# A nanobody against the strands and loop of a DUF1488 protein

This site asks a binder to grip a largely polar surface. Its strands mix lysine, arginine and glutamate, while a neighbouring loop offers mostly small side chains and backbone. A partner has to find nonpolar contact here without burying unpaired charges. The target is a DUF1488 domain-containing protein from Gammaproteobacteria.

Target sequence: MGKHITFTGKNAWDATTNSMEFQVKIDGARTRCLISREALEDHFGADREKTVDQAFNDNRSEIERVATNIINKGLVNASGEYLIRSSNI

Starting nanobody: EVQLQASGGGLVQAGGSLRLSCAASRSILDVPSGGWYRQAPGKQRELVASIREDGQTFYPDSVKGRFAISRDNAENTVYLQMNSLKPEDTAVYYCNTRAWFSGQFWGQGTQVTVSS

In silico complex, binder last:
């Protein structure tokens, strides 16, 4: 059966992981997603004319689509989080 | 800001057990996930257990079946039960937590030494 996946729209930069943290509900449970700075730079224009915030916000729909694919494939990391790296895009 | 204190380490014979505790300065309910990491001399810090807000737990193959993470919200504490200990489990063990949109917080480590 498919998971019930709803993104909450909440996000914030996390300097300790050098990633944008964003929140998803999976079957009602709040779960952490991350997209790396490298992925934002490589695929979404962060590093030239866009900040990481701009790159994320301008491409939120596509980033959420990538996260959904990772979630549906069960590609959770050892910390119980879903991480988007350049290799996932 | 969350302050974490790890305790419960010590010297134990191979095959023995230890229970580590990680006490938080504020309610664990405000901290959506927790984890235990270890670092042996000359090695990188590695995750050995994690627990999500929904209670789901995760373990690497090296400790699966031997280690169990749990949470006591009333005591504001996360535990690591370590069974069937091996000399290669010798390390400094650290607990951490990740609050929503506030980054990671680390405790001071506790030494675990497993003799053969």

Structures and effects alike are computed, not measured, with each effect reflecting how a structure prediction model scores the interface. Numbering is sequential along each chain and follows no antibody scheme. All mutations are in the binder, and each design is compared with the template, the best design so far.

## CDR1 and CDR3 along the strands

Pro32→Lys, in CDR1, scores far below the template. The proline only grazes target Arg32, and the lysine design has no reliable pose. A new positive charge near that arginine may be repelled.

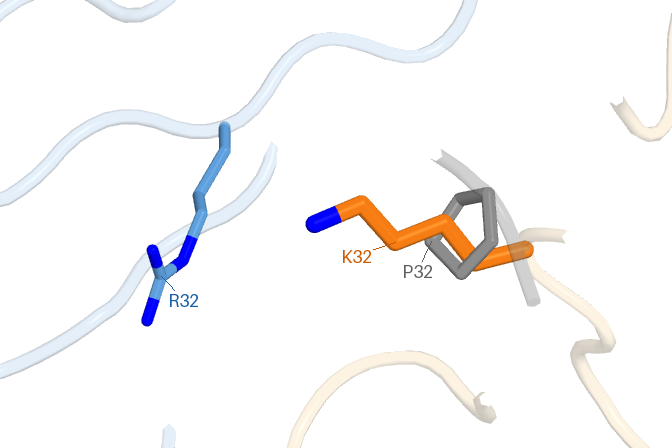
Pro32→Lys near target Arg32, with the old side chain gray, the new one orange and target residues blue. Each close-up shows one of several predicted models, with close polar atoms joined by dashes; the description keeps to bonds found in a majority of the models.

Phe101→Gly, in CDR3, is predicted to diminish binding sharply. The phenylalanine lies against target Lys10, Asn11, Ala12 and Glu21, with a backbone hydrogen bond to Glu21. Glycine removes the ring and loosens the backbone, either of which could explain why the binder's placement becomes uncertain.

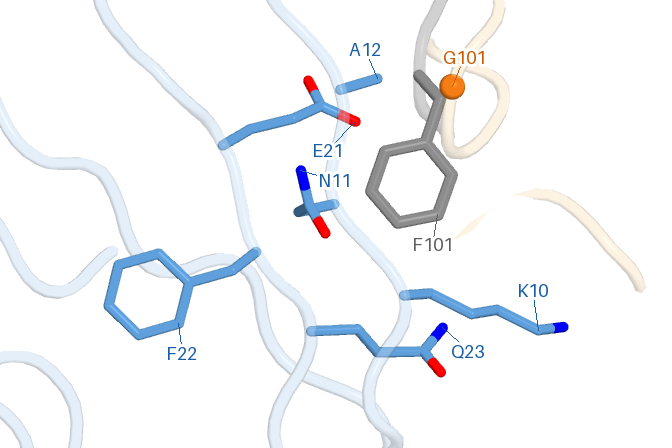
Phe101→Gly beside target Lys10, Asn11, Ala12 and Glu21.

With Pro32→Arg/Arg98→Thr/Trp100→Leu/Phe101→Tyr, computed binding goes far down. In the template, binder Arg98 forms salt bridges with target Asp14 and Glu81, while Trp100 covers target Gln23, Arg30, Thr31 and Arg32. Much of the CDR3 contact surface changes at once and no dependable pose emerges, so no single mutation can be blamed.

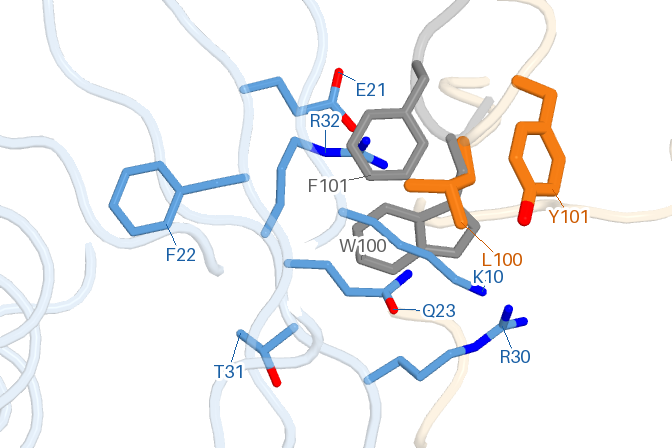
Trp100→Leu/Phe101→Tyr laid onto the template's pose, with target Lys10, Glu21, Gln23 and Arg30 to Arg32.

Pro32→Ser scores above the template and is carried forward. The light touch on target Arg32 disappears, and binder Asp30 gains a salt bridge to target Arg30. Meanwhile Arg98 loses its bridge to target Asp14, and both Arg98 and Phe101 lose their backbone hydrogen bonds to the target. A small, neutral residue may let CDR1 settle differently without lysine's charge, though these mixed changes do not clearly explain the gain.

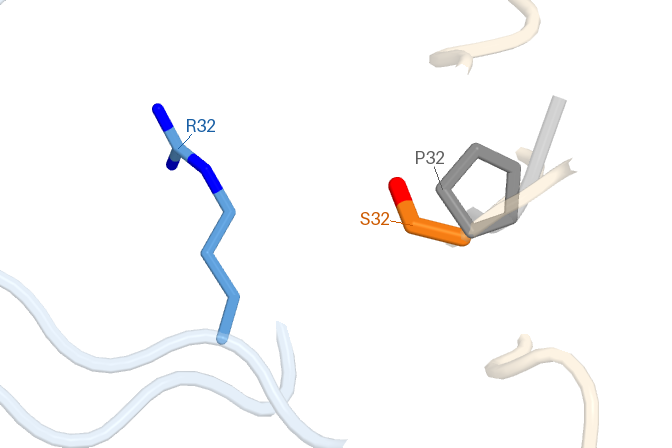
Pro32→Ser near target Arg32.

## CDR2 and CDR3 across the site

Arg52→Lys/Asp54→Asn/Tyr59→Glu/Arg98→Gly is expected to be a much weaker binder. In the template's CDR2, Arg52 hydrogen-bonds to the backbone of target Gly80, Asp54 rests on target Ala29, and Tyr59 skims target Ala78. The design cannot be placed reliably. Removing the packing of Arg98 on target Arg32 is one possible cause among several.

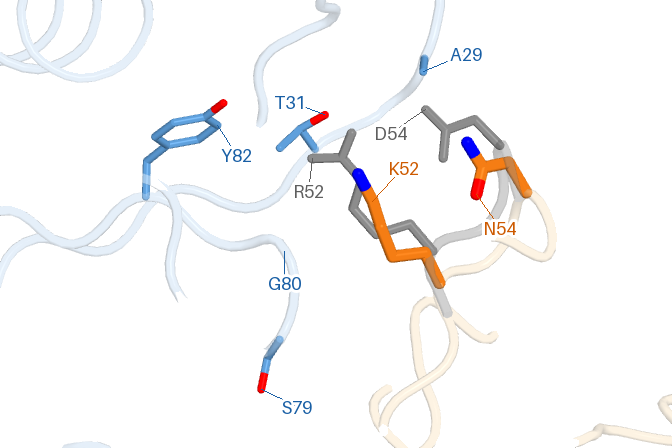
Arg52→Lys/Asp54→Asn with target Ala29, Thr31, Ser79 and Gly80.

Asp54→Gly/Arg98→Asp/Trp100→Tyr/Phe101→Gly is predicted to be very harmful. Aspartate might seem a better neighbour for target Arg32 than the like-charged Arg98. However, the design also shrinks one strand-packing ring and deletes the other, which could mask any benefit, and it yields no convincing pose.

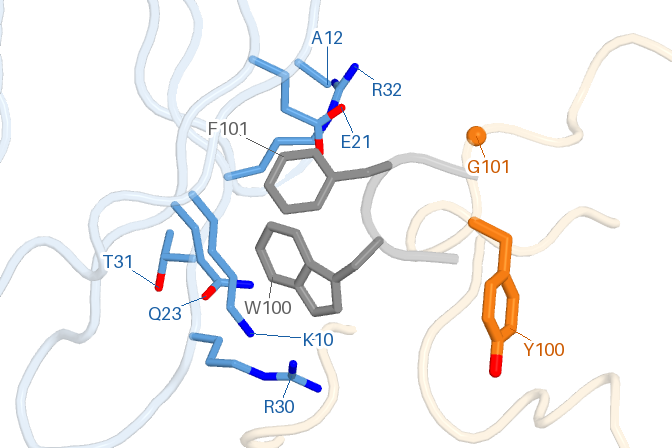
Trp100→Tyr/Phe101→Gly laid onto the template's pose, with target Lys10, Glu21, Gln23 and Arg30 to Arg32.

Arg52→Leu/Ala99→Leu is predicted to boost binding, and both mutations join the template. Leu52 gives up the arginine's hydrogen bond and only brushes target Ser79 and Gly80. Position 99 in CDR3 has no steady contact before or after, and binder Asp30 loses its bridge to target Arg30. The contacts do not explain the gain, although leucine may avoid the cost of partly burying a charge.

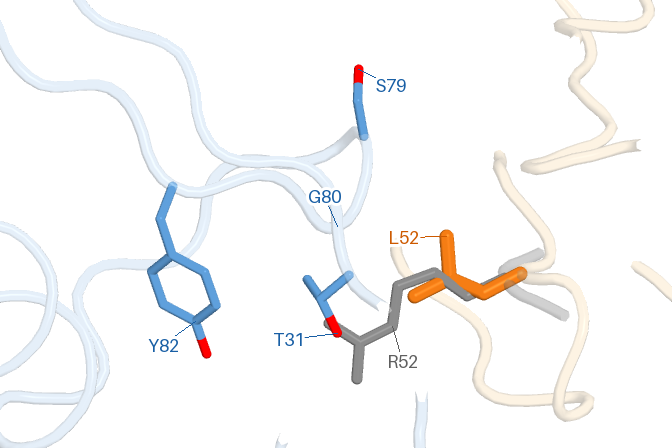
Arg52→Leu with target Thr31, Ser79, Gly80 and Tyr82.

For Asp30→Asn/Asp54→Ser/Thr57→Lys/Gln104→Glu, computed binding goes up, and this design becomes the template. Ser54 touches target Ala29 more lightly than aspartate does, Glu104 just reaches target Thr16, and binder positions 30 and 57 make no lasting contact either way. Redistributed charge around the interface may help, but no mutation is isolated.

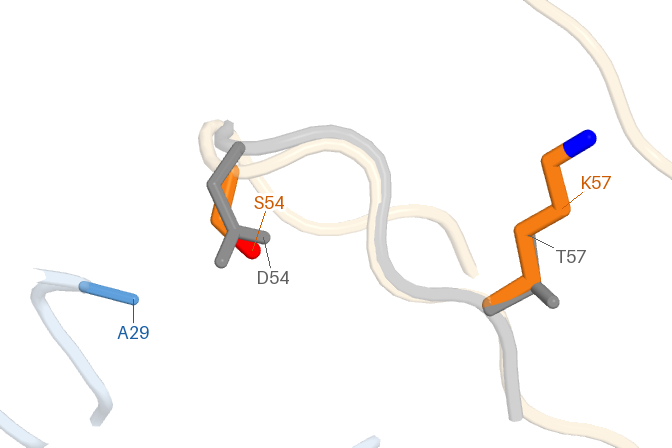
Asp54→Ser/Thr57→Lys with target Ala29.

Ser50→Asp/Ser54→Asn/Phe58→Tyr/Phe101→Ser scores far below the template. There, Ser50 hydrogen-bonds to the backbone of target Ser79, and Phe58 covers target Val76, Ala78, Ser79 and Gly80. Phe101 has regained its backbone bond and also reaches target Phe22 and Gln23. Making both patches more polar plausibly explains the lack of a settled pose.

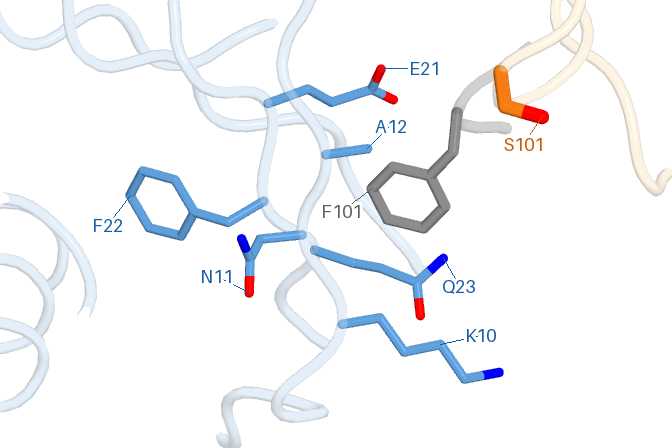
Phe101→Ser laid onto the template's pose, with target Lys10 to Ala12 and Glu21 to Gln23.

Asn30→Asp/Leu52→Arg/Ser54→Asp/Ser102→Gly is predicted to diminish binding greatly. The restored Arg52 hydrogen-bonds to target Thr31 and the Gly80 backbone, and Asp54 again meets target Ala29, while framework Pro60 loses its packing on target Ala78. Binder positions 30 and 102 remain without steady contact. Extra hydrogen bonds thus need not help, though the reversions cannot be separated from the new CDR3 glycine.

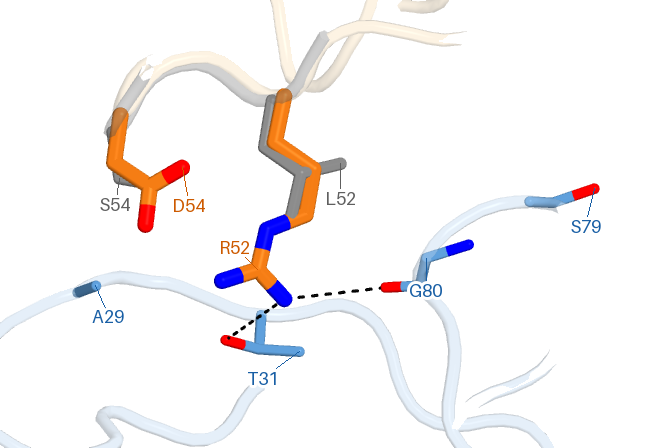
Leu52→Arg/Ser54→Asp with target Ala29, Thr31, Ser79 and Gly80.

## The aromatic contacts and target Arg30

Phe101→Trp gives what is expected to be a far weaker binder. Tryptophan touches the same target residues as phenylalanine but lacks the backbone bond to target Glu21. Binder Ser32 gains a hydrogen bond to target Arg32 and Arg98 a bridge to target Glu81, while target Ser79 loses its bond to Ser50 and its packing with Phe58. The larger ring seems to shift the whole binder.

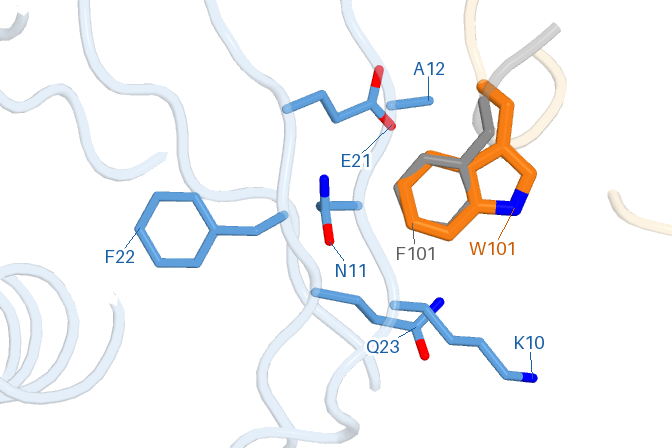
Phe101→Trp with target Lys10 to Ala12 and Glu21 to Gln23.

Leu52→Met/Glu53→Gln/Gln56→Arg/Phe101→Tyr is predicted to be strongly harmful. Glutamine cannot keep the salt bridge from Glu53 to target Arg30, Arg56 adds positive charge near target Ala29, and tyrosine adds a hydroxyl to a well-packed ring. Without a trustworthy pose, all remain possible causes.

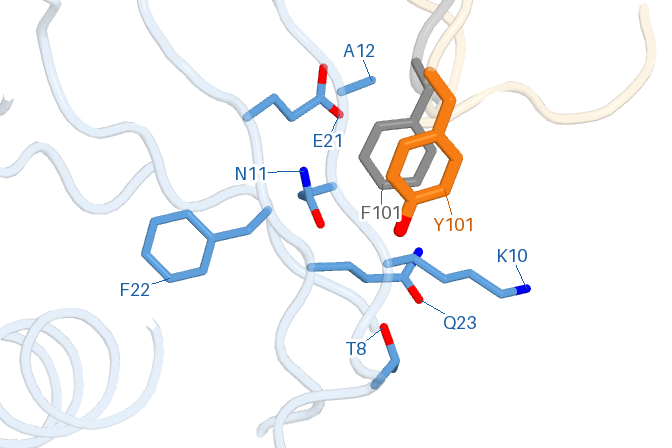
Phe101→Tyr with target Thr8, Lys10 to Ala12 and Glu21 to Gln23.

With Phe58→His/Phe101→Met, computed binding goes down steeply. Methionine keeps the contacts of Phe101, including the backbone bond. His58, however, no longer reaches target Val76 or Ala78, and binder Ser50 and Pro60 lose their hold on that loop. This points toward position 58, though methionine may also pack less well than a ring.

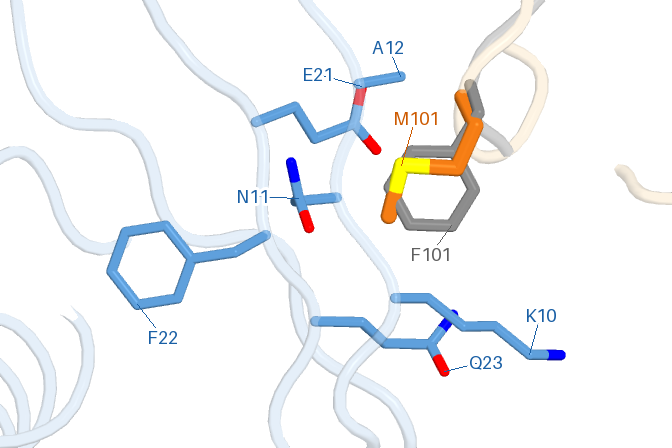
Phe101→Met with target Lys10 to Ala12 and Glu21 to Gln23.

Glu53→Trp, in CDR2, scores far below the template. Glutamate both lies against target Arg30 and pairs with its charge, whereas tryptophan hardly meets it. Binder Pro60 also leaves target Ala78. The lost ion pair probably matters most, and a new bridge from Arg98 to target Glu81 does not compensate.

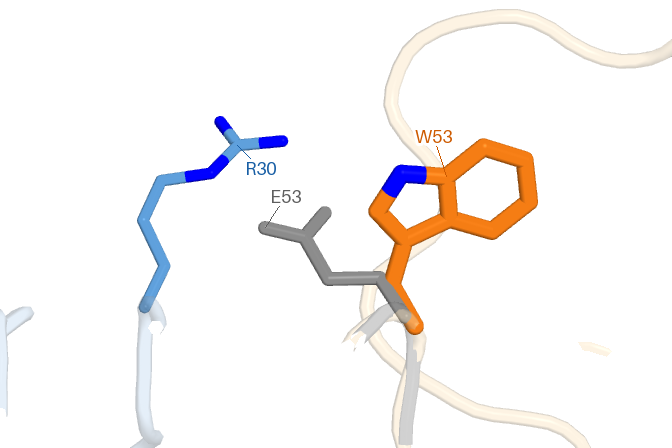
Glu53→Trp beside target Arg30.

## The target loop and the flanks of the site

Ser50→Asn/Leu52→Pro/Phe58→Leu/Phe101→Tyr is predicted to diminish binding severely. The CDR2 mutations replace side chains facing the target loop from Val76 to Gly80, and proline may also distort the binder's backbone. Since the strand-facing Phe101 changes too and the pose is uncertain, their effects cannot be separated.

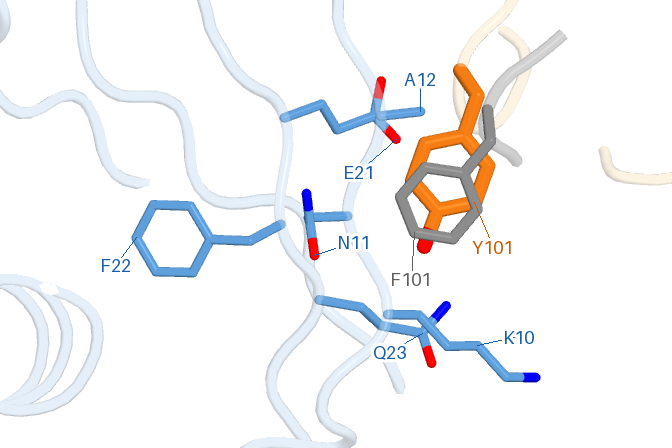
Phe101→Tyr with target Lys10 to Ala12 and Glu21 to Gln23.

Tyr59→Trp/Arg98→Lys/Phe101→Ser/Glu104→Thr is expected to be a much weaker binder. Trp59 still only skims target Ala78, Thr104 loses a faint touch on target Thr16, and Lys98 trades contact with target Arg32 for a bridge to target Glu81. Ser101 keeps none of phenylalanine's contacts, which is the likeliest cause.

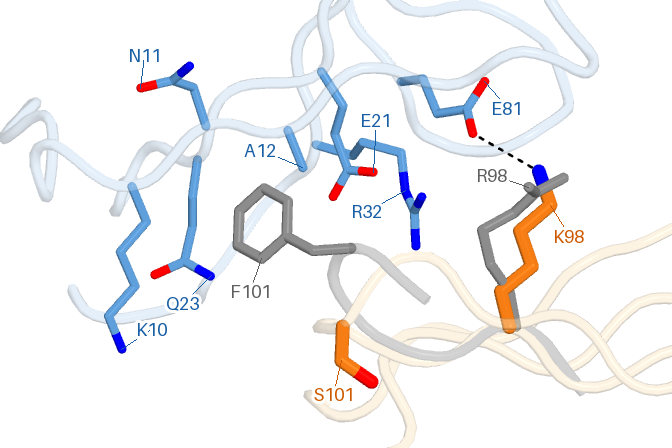
Arg98→Lys/Phe101→Ser with target Lys10, Glu21, Arg32 and Glu81.

Ser54→Pro scores below the template. Proline sits more firmly on target Ala29, but Glu53 stops packing against target Arg30 and Pro60 against target Ala78. A stiffer CDR2 may gain local contact at the expense of fit elsewhere.

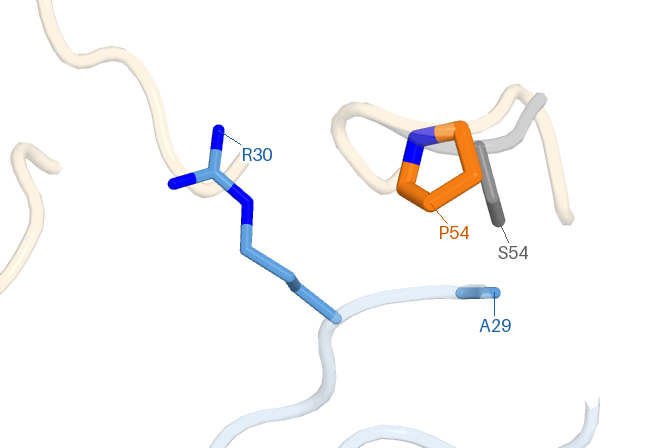
Ser54→Pro beside target Ala29 and Arg30.

Phe58→Met/Trp100→Thr is predicted to be highly harmful. It removes the ring covering the target loop along with the ring covering target Gln23 and Arg30 to Arg32, and no reliable pose remains. The replacements probably offer too little flat surface, though neither is tested alone.

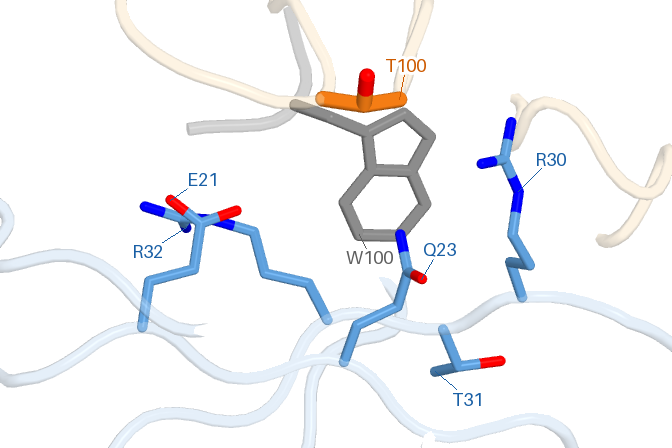
Trp100→Thr laid onto the template's pose, with target Glu21, Gln23 and Arg30 to Arg32.

## The whole interface

The best design carries Asp30→Asn/Pro32→Ser/Arg52→Leu/Asp54→Ser/Thr57→Lys/Ala99→Leu/Gln104→Glu. It scores far above the starting nanobody, and its interface is confidently predicted.

Final sequence: EVQLQASGGGLVQAGGSLRLSCAASRSILNVSSGGWYRQAPGKQRELVASILESGQKFYPDSVKGRFAISRDNAENTVYLQMNSLKPEDTAVYYCNTRLWFSGEFWGQGTQVTVSS

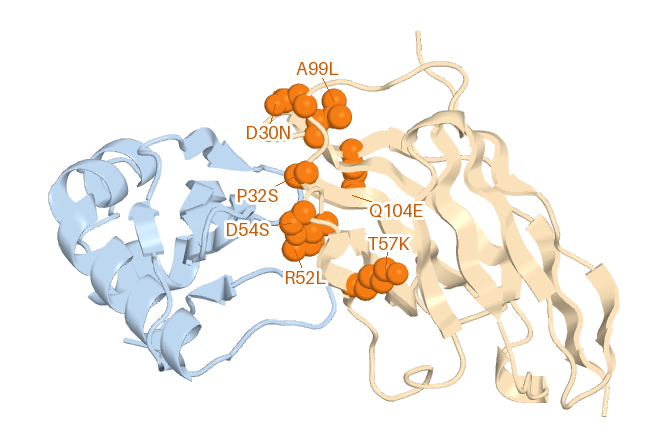
The final complex, with the target pale blue, the binder pale orange and side chains that differ from the start as orange spheres.

The predictions favor keeping an aromatic core and adjusting its surroundings. On the strands, they want phenylalanine at binder position 101, where glycine and tryptophan each score far lower, and glutamate at 53 to pair with target Arg30. They also favor Trp100 on the strands and Phe58 on the target loop, with the small hydroxyl side chain of Ser50 bonding to that loop's backbone, although this evidence comes from combined mutations. Framework Leu47 and Pro60 add loop packing but are never varied. Arg98 lies against target Arg32 despite the like charge, and its own contribution is unresolved.

Around this core, the predictions favor a small, neutral serine at binder position 32 and, as parts of combined changes, leucine at 52 and serine at 54. They disfavor lysine at 32, proline at 54, resizing the aromatic anchors, and giving up existing packing for an extra hydrogen bond or salt bridge.